User: A phenylalanine juts from a helix of my target, a reverse transcriptase from Rhodopirellula, with a three-helix minibinder gathered around it.

Target: MDRFSCQRSLTCAGPLSTFRGQFHFKQRASEIFRKSRGVSMKSRLSEFRSYAMGWMGYFALDQVRTTFVTLDKWLRRRVRACYWKQWKKSKTRLKHLISLGVSYRVARGFAMSGKGAWRLSMTSGVQRALSIEYLTAEGLLNLEERWHSFAPLRRTA

Starting binder: DDDDGFPPEERREILRFFRLGLLYFRRLGISDEEALERLEAAQFPPDDDGDLEEDKERFRRLFRRFVRRQ

Predicted complex (target, then binder):
């Protein structure tokens, strides 16, 4: 038997187990938020919530806070890009940005941009318009907050 | 201007993803090029090829540079 059979494998599997969970999470979220689907954002957020609640039930117990902070940032960017792509036209994007509190001049600049949805989702204007508070109200699960809810179970482990 | 074109926070997150992904896929016997394909597919939205091609190419270049420096 080699020296990796028990304790060594658990030590080595920590970062690999973390990566595997993150990788599968990103794959599933990508399918749920696939832009070519003809599904409303509310329906996607509900579908994602179902998946993420189940996934968190086993993944969150042996993971640190920063794992979920990082995934939350990626997820919000993915969701913002999905909203942006669903709006499609500059006039629709302008209307939505104004309704979310962005001034006309700033909103016009983003709405008329030639840049793609993924790149624009990192801009301060889009992040302030599609704020964490807005996305939460729309039904997007906050993974860090969910991770905190498992704290009693982690203490007994 | 810069080599990868990613904002610093995004660049750090991508490099961490590469480091862990290389370890994971190499232990599974997956080639570095196949690993890149899988990492890219997880990172970027599917079905958005026209809007993302420059960002995907920057991601691929950063990955290949990262592998060479290992």
């Amino acid at each position: 038997m080699d020296r990796f059979s028990c304790q060594r494998s658990l030590t080595c599997a920590g970062p690999l187990s973390t990566f595997r969970g993150q990788f599968h999470f990103k794959q599933r979220a990508s399918e749920i938020f696939r832009k070519s689907r003809g599904v409303s954002m509310k329906s996607r957020l509900s579908e994602f919530r179902s998946y993420a609640m189940g996934w968190m039930g086993y993944f969150a117990l042996d993971q640190v806070r920063t794992t979920f902070v990082t995934l939350d940032k990626w997820l919000r960017r993915r969701v913002r890009a999905c909203y942006w792509k669903q709006w499609k036209k500059s006039k629709t994007r302008l209307k939505h940005l104004i309704s979310l509190g962005v001034s006309y001049r700033v909103a016009r600049g983003f709405a008329m941009s030639g840049k793609g949805a993924w790149r624009l989702s990192m801009t301060s204007g889009v992040q302030r318009a599609l704020s964490i508070e807005y996305l939460t109200a729309e039904g997007l699960l906050n993974l860090e907050e969910r991770w905190h809810s498992f704290a009693p179970l982690r203490r007994t482990a | 201007d810069d080599d990868d074109g990613f904002p610093p926070e995004e660049r750090r997150e991508i490099l961490r993803f590469f480091r862990l992904g290389l370890l994971y896929f190499r232990r599974l016997g997956i080639s570095d090029e196949e690993a890149l394909e899988r990492l890219e597919a997880a990172q970027f939205p599917p079905d958005d090829d026209g809007d993302l091609e420059e960002d995907k190419e920057r991601f691929r270049r950063l990955f290949r540079r990262f592998v060479r420096r290992q």

How should I read changes to this binder?

Advisor: That phenylalanine is target F19, in a site that also offers tryptophans and many basic residues. The complexes are computer models, and every binding outcome is a prediction drawn from them. Each variant is compared with the working design, the best so far.

User: Binder Y24 rests on target F19 and R20, and loop residue D48 pairs with target K85. What does Y24→R/D48→E do?

Advisor: It is far inferior by the score, with no reliable placement on the target. Trading a ring for a positive charge beside target R20 may hurt, but the two changes cannot be separated.

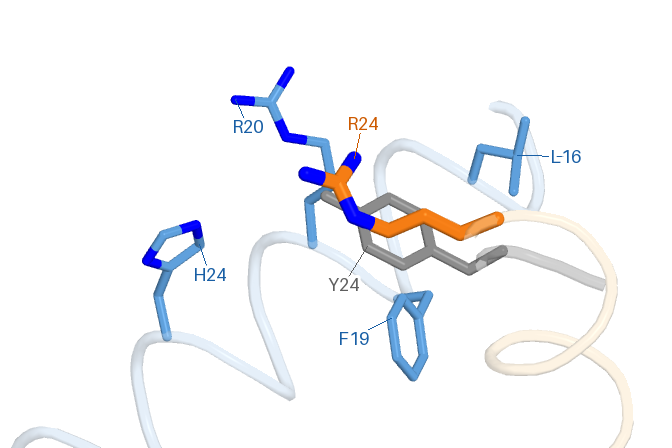
Y24→R near target L16, F19 and R20, with the old side chain gray, the new one orange and target residues blue. Throughout, dashed lines are the polar contacts of just the one model drawn; the text goes by what most predictions agree on, which may be fewer bonds.

User: What about F17→W in helix 1, where the phenylalanine touches target F19 and K26?

Advisor: This is predicted to be beneficial and becomes the working design. Tryptophan keeps those partners and adds target Q22 and F23, probably because its broader ring covers more of the helix face.

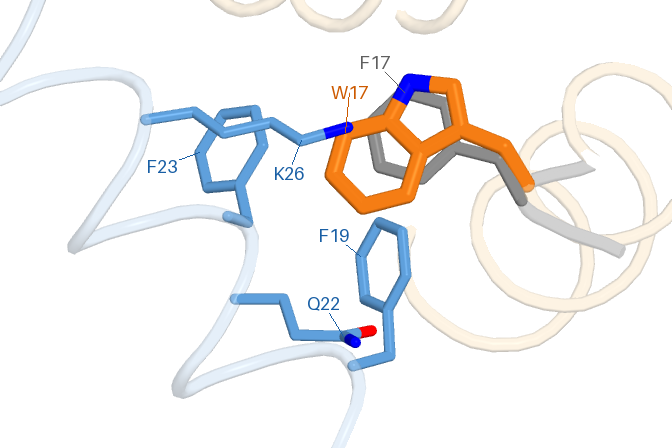
F17→W with target F19, Q22, F23 and K26.

User: Starting from that W17, and with binder R27 lying on target L16, how does W17→L/R27→E fare?

Advisor: By the score it is inferior. L17 reaches only target F19, and E27 merely grazes L16. Reduced packing is a plausible cause, though either change could be responsible.

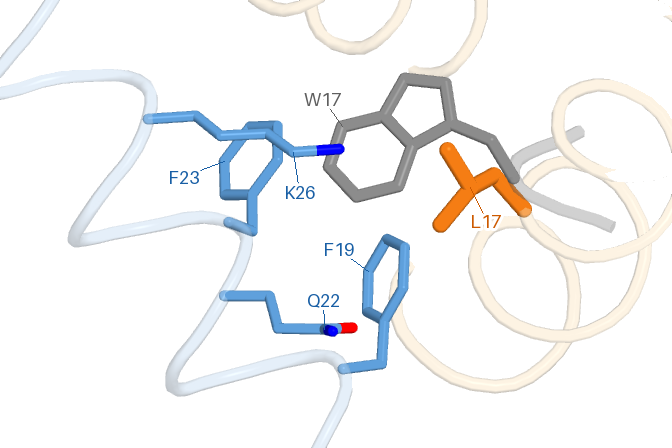
W17→L with target F19, Q22, F23 and K26.

User: Q43 in helix 2 makes backbone hydrogen bonds with target W74 and R78. What happens with Q43→Y?

Advisor: The change is predicted to be neutral, so Q43 stays. Tyrosine lies against target W74 and W118 and keeps the bond to W74, but the lost bond to R78 may offset that packing.

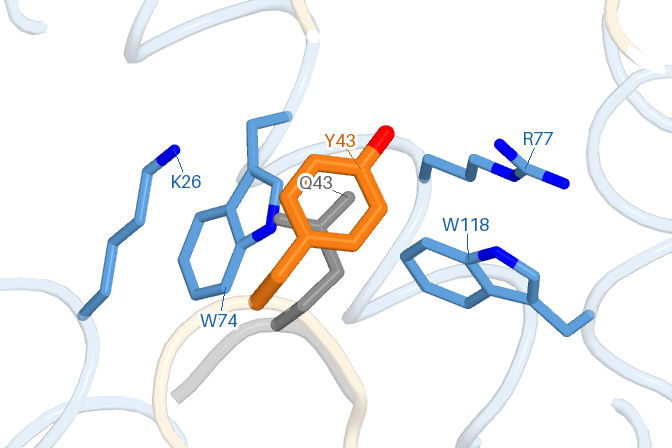
Q43→Y among target K26, W74, R77 and W118.

User: Binder G21 skims target F19, while A42 touches target F23 and has a backbone hydrogen bond with R78. And G21→F/A42→F?

Advisor: The pair is predicted to be strongly deleterious, and the binder finds no convincing pose. Small residues let helices approach closely, so either ring might crowd the interface.

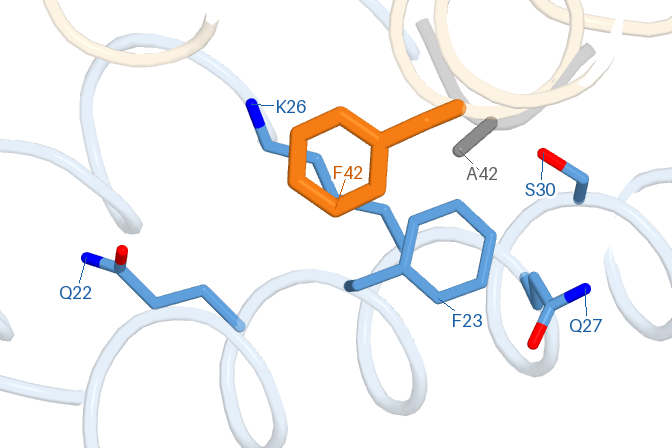
A42→F, laid onto the working design's pose, near target F23, K26, Q27 and S30.

User: G21→L/A42→Y/P46→D alters those same positions, plus a loop proline resting on target S30 and R34. How does it compare?

Advisor: It is far inferior by the score, again without a dependable pose. Crowding remains a possible reason, and losing proline could also loosen the loop.

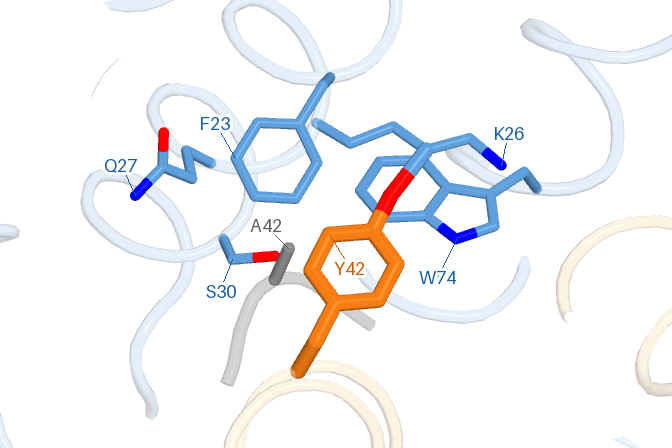
A42→Y near target F23, K26, Q27 and S30.

User: R58 in helix 3 sits near a like charge, target R119. What follows from R58→Y?

Advisor: The prediction is deleterious. Tyrosine makes no lasting target contact, and the contacts do not explain why removing an apparent repulsion should hurt.

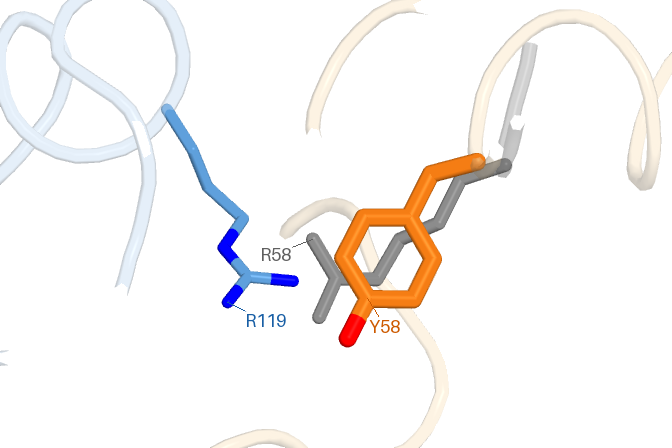
R58→Y beside target R119.

User: E9 in helix 1 forms a salt bridge with target K73. What about E9→Q?

Advisor: It comes out neutral in the prediction, and E9 is retained. Glutamine lets go of K73, while binder D51 gains contacts with target G116 and A117. The bridge appears dispensable, perhaps because exposed ion pairs compete with water.

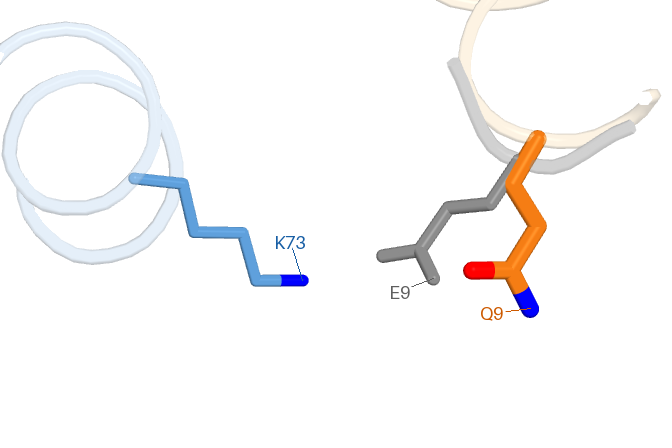
E9→Q beside target K73.

User: And E9→K at that same bridge?

Advisor: That variant is inferior by the score. Lysine has no stable partner, and binder E10 also loses its bridge to target R77. Since uncharged glutamine is tolerated, the likely problem is a positive charge facing basic residues.

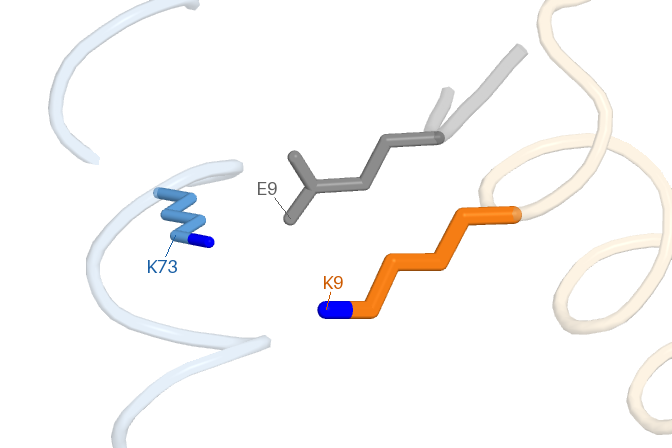
E9→K beside target K73.

User: E53 and R64 in helix 3 have no regular contact with the target. What does E53→A/R64→H do?

Advisor: It is predicted to be neutral and is not kept. Neither replacement engages the target, which probably explains the indifference.

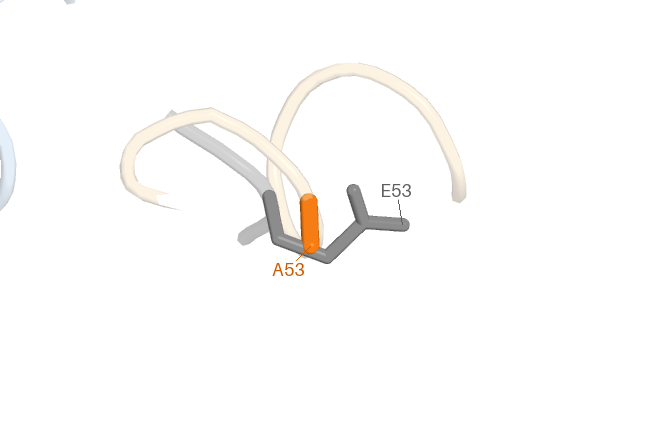
E53→A, with no target residue close enough to draw.

User: Binder L23 touches target L16, Q43 has its backbone bonds with target W74 and R78, and D51 brushes target K85, G116 and A117. What of L23→K/Q43→R/D51→L?

Advisor: The score puts it down as far inferior. K23 still touches target L16 and L51 only grazes G116, while R43 sits near the like-charged target R77. All three changes make the binder more positive, which may suit this basic site poorly.

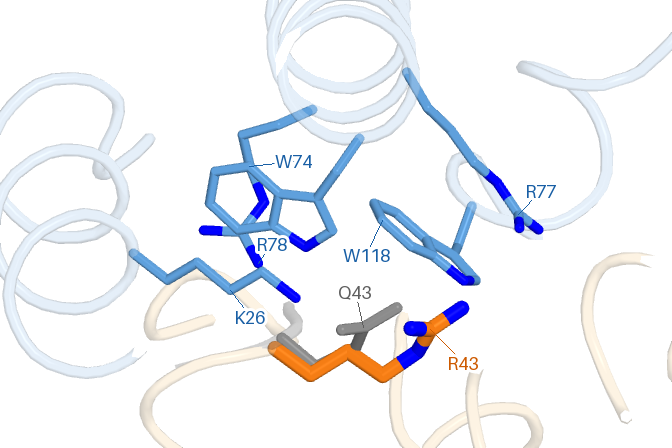
Q43→R among target W74, R77, R78 and W118.

User: Next is D2→E/Q43→Y/L52→F. Binder D2 has no fixed partner, Q43 is as before, and L52 in helix 3 lightly touches target K85, A117 and W118.

Advisor: This variant is superior by the score, and all three changes enter the working design. F52 settles against target K85, A117 and W118, Y43 also meets W118, and E2 stays free. Fuller packing around W118 may explain the gain, but Y43 alone is neutral and F52 is never tested by itself.

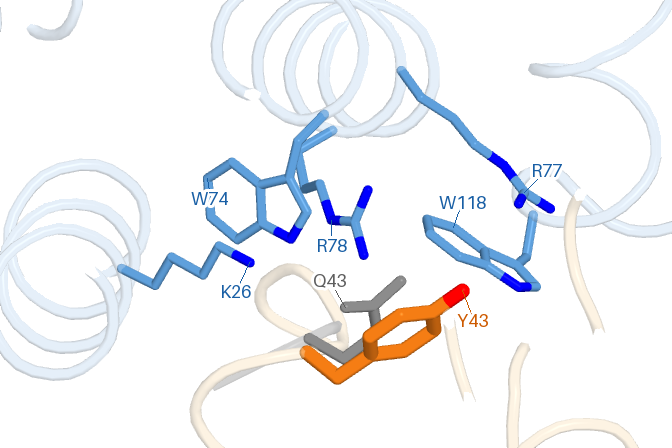
Q43→Y among target W74, R77, R78 and W118.

User: Binder E10 bridges to target R77, and loop residue P45 lies on target R78 and W118. How does E10→V/P45→G turn out?

Advisor: It is predicted to be beneficial, so both changes carry forward. V10 packs against target R77 and M122, while G45 just skims target S30. Binder E13 takes over the R77 bridge, and G5 gains a backbone hydrogen bond with target R119. The binder seems to add nonpolar contact while preserving the charge pairing, though neither change can claim sole credit.

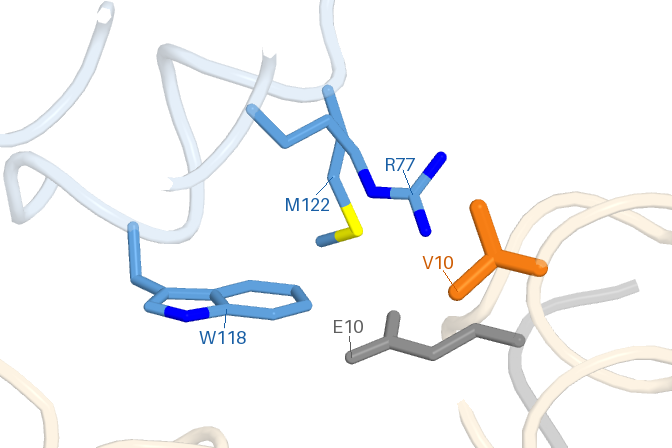
E10→V with target R77, W118 and M122.

User: Binder A42 now touches target F23 and has a backbone bond with S30. D51 lies against target K85, G116 and A117, hydrogen bonding to the A117 backbone. What about A42→K/D51→T?

Advisor: Together they are predicted to be deleterious. K42 reaches target F23 and Q27, T51 only brushes K85 and G116, and both hydrogen bonds disappear. Those losses or the more positive charge could account for it.

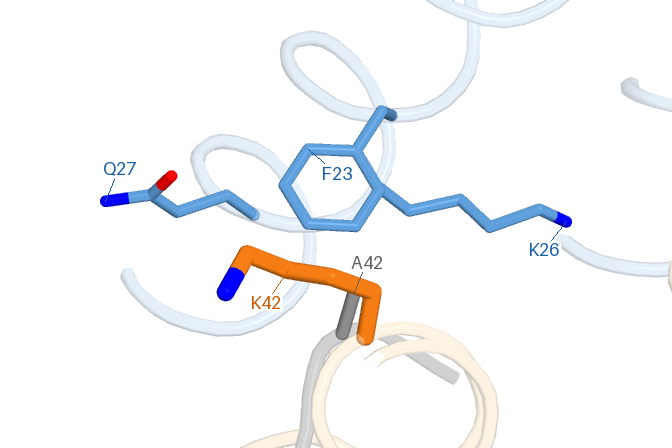
A42→K near target F23, K26 and Q27.

User: In helix 1, R16 grazes target T67 and L23 rests on target P15 and L16. What does R16→E/L23→A give?

Advisor: The two designs are about level by the score, so the working design stands. E16 has no steady partner and A23 hardly reaches target L16. These contacts look peripheral, unless the two effects cancel.

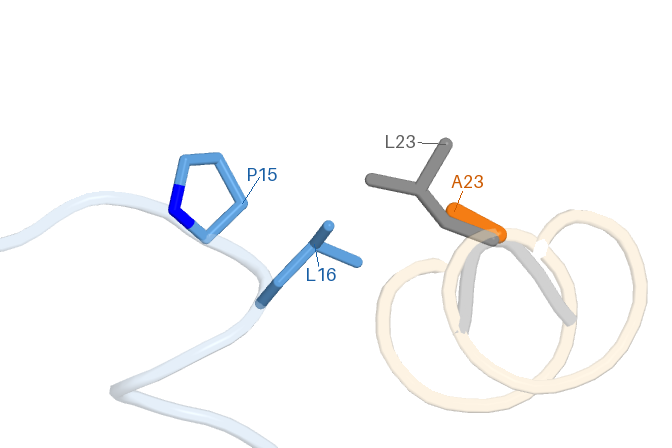
L23→A beside target P15 and L16.

User: Binder L20 covers target P15 and F19, L39 also meets F19, and A42 sits by target F23 and S30. And L20→V/L39→N/A42→F?

Advisor: A large deleterious effect is predicted. V20 keeps its partners, but N39 leaves target F19. F42 touches target F23 and Q27, while binder L23 and R38 lose their packing. A polar residue in the nonpolar cluster and extra bulk at 42 are both plausible causes.

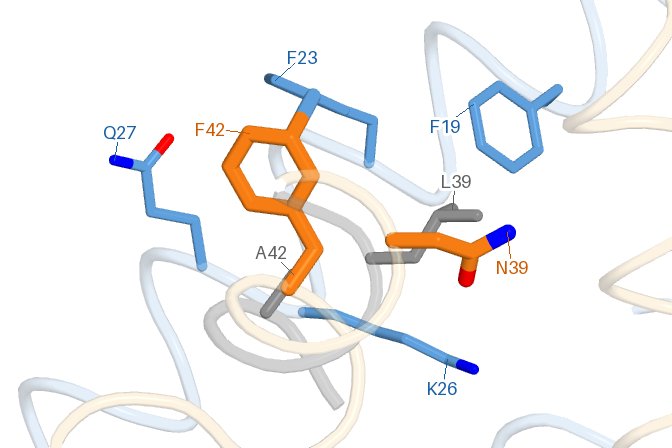
A42→F/L39→N near target F19, F23, K26 and Q27.

User: Binder E9 pairs with target K73, F25 lies on target F19 and F23, and D48 hydrogen bonds to target S36. What happens with E9→L/F25→V/D48→R?

Advisor: It is far inferior by the score, and no trustworthy pose emerges. Valine may leave a gap in the aromatic cluster, and arginine may be repelled by target R34 and K35, but the individual effects are unresolved.

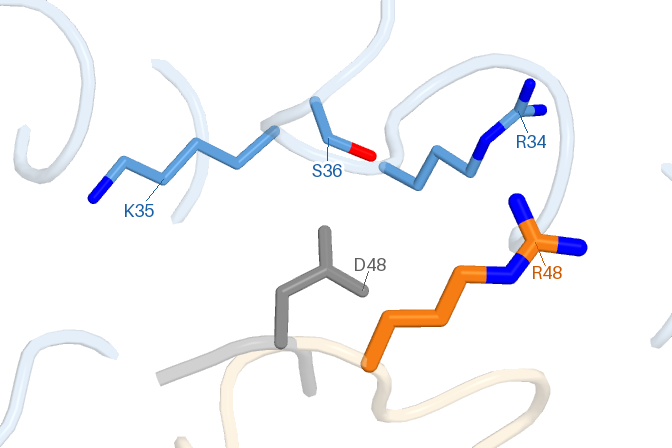
D48→R near target R34, K35 and S36.

User: What about R64→H alone, where the arginine has no steady target partner?

Advisor: Neutral is the prediction, and R64 stays. Histidine likewise makes no lasting contact, consistent with a position outside the interface.

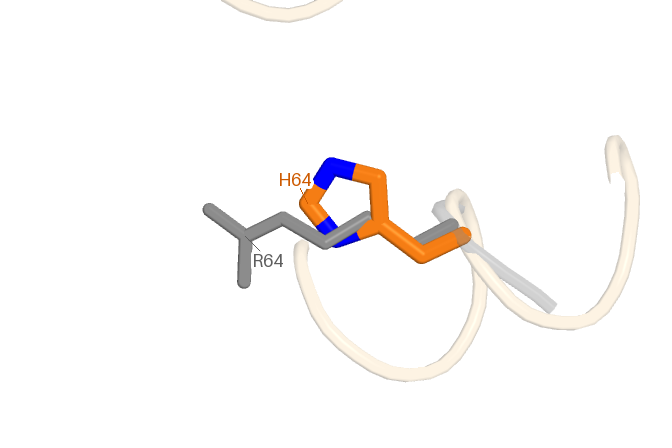
R64→H, with no target residue near enough to show.

User: Which design is best overall, and what does this target want?

Advisor: The best carries D2→E/E10→V/F17→W/Q43→Y/P45→G/L52→F. It is far superior to the start by the score, with a confidently modeled interface.

Final binder: DEDDGFPPEVRREILRWFRLGLLYFRRLGISDEEALERLEAAYFGPDDDGDFEEDKERFRRLFRRFVRRQ

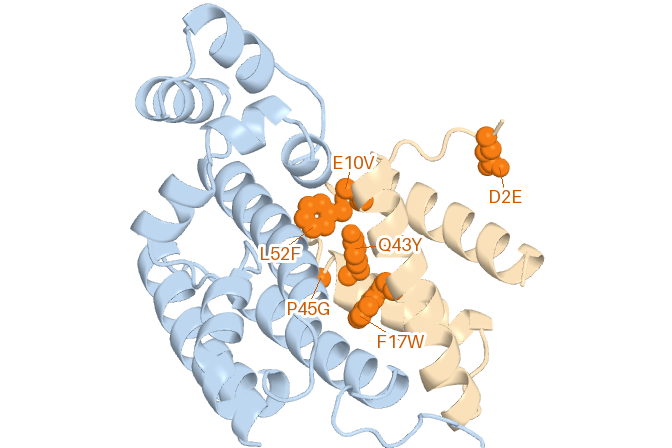
The final complex, with the target pale blue, the binder pale orange and side chains that differ from the start as orange spheres.

The predictions favor nonpolar and aromatic cover around target F19 and F23, supplied by binder W17, L20, Y24, F25 and L39. The evidence is clearest for tryptophan at 17, the only gain from a single change. Around target W118, the favored design places the rings of binder Y43, F44 and F52. It also sets V10 against target R77 and M122 and has glycine at 45, both adopted together.

Acidic binder residues complement the basic surroundings: E13 pairs with target R77, D47 and D49 with K85, and D55 with R119. Binder D48 and D51 add hydrogen bonds. Position 9 accepts glutamate or glutamine, and positions 53 and 64 appear tolerant.

The predictions argue against lysine at binder position 9 and tyrosine at 58. Less certainly, because these changes come in combinations, they discourage enlarging G21 or A42, putting small or polar residues in place of the binder's core contacts with target F19, and making the loop around D48 and D51 more positive.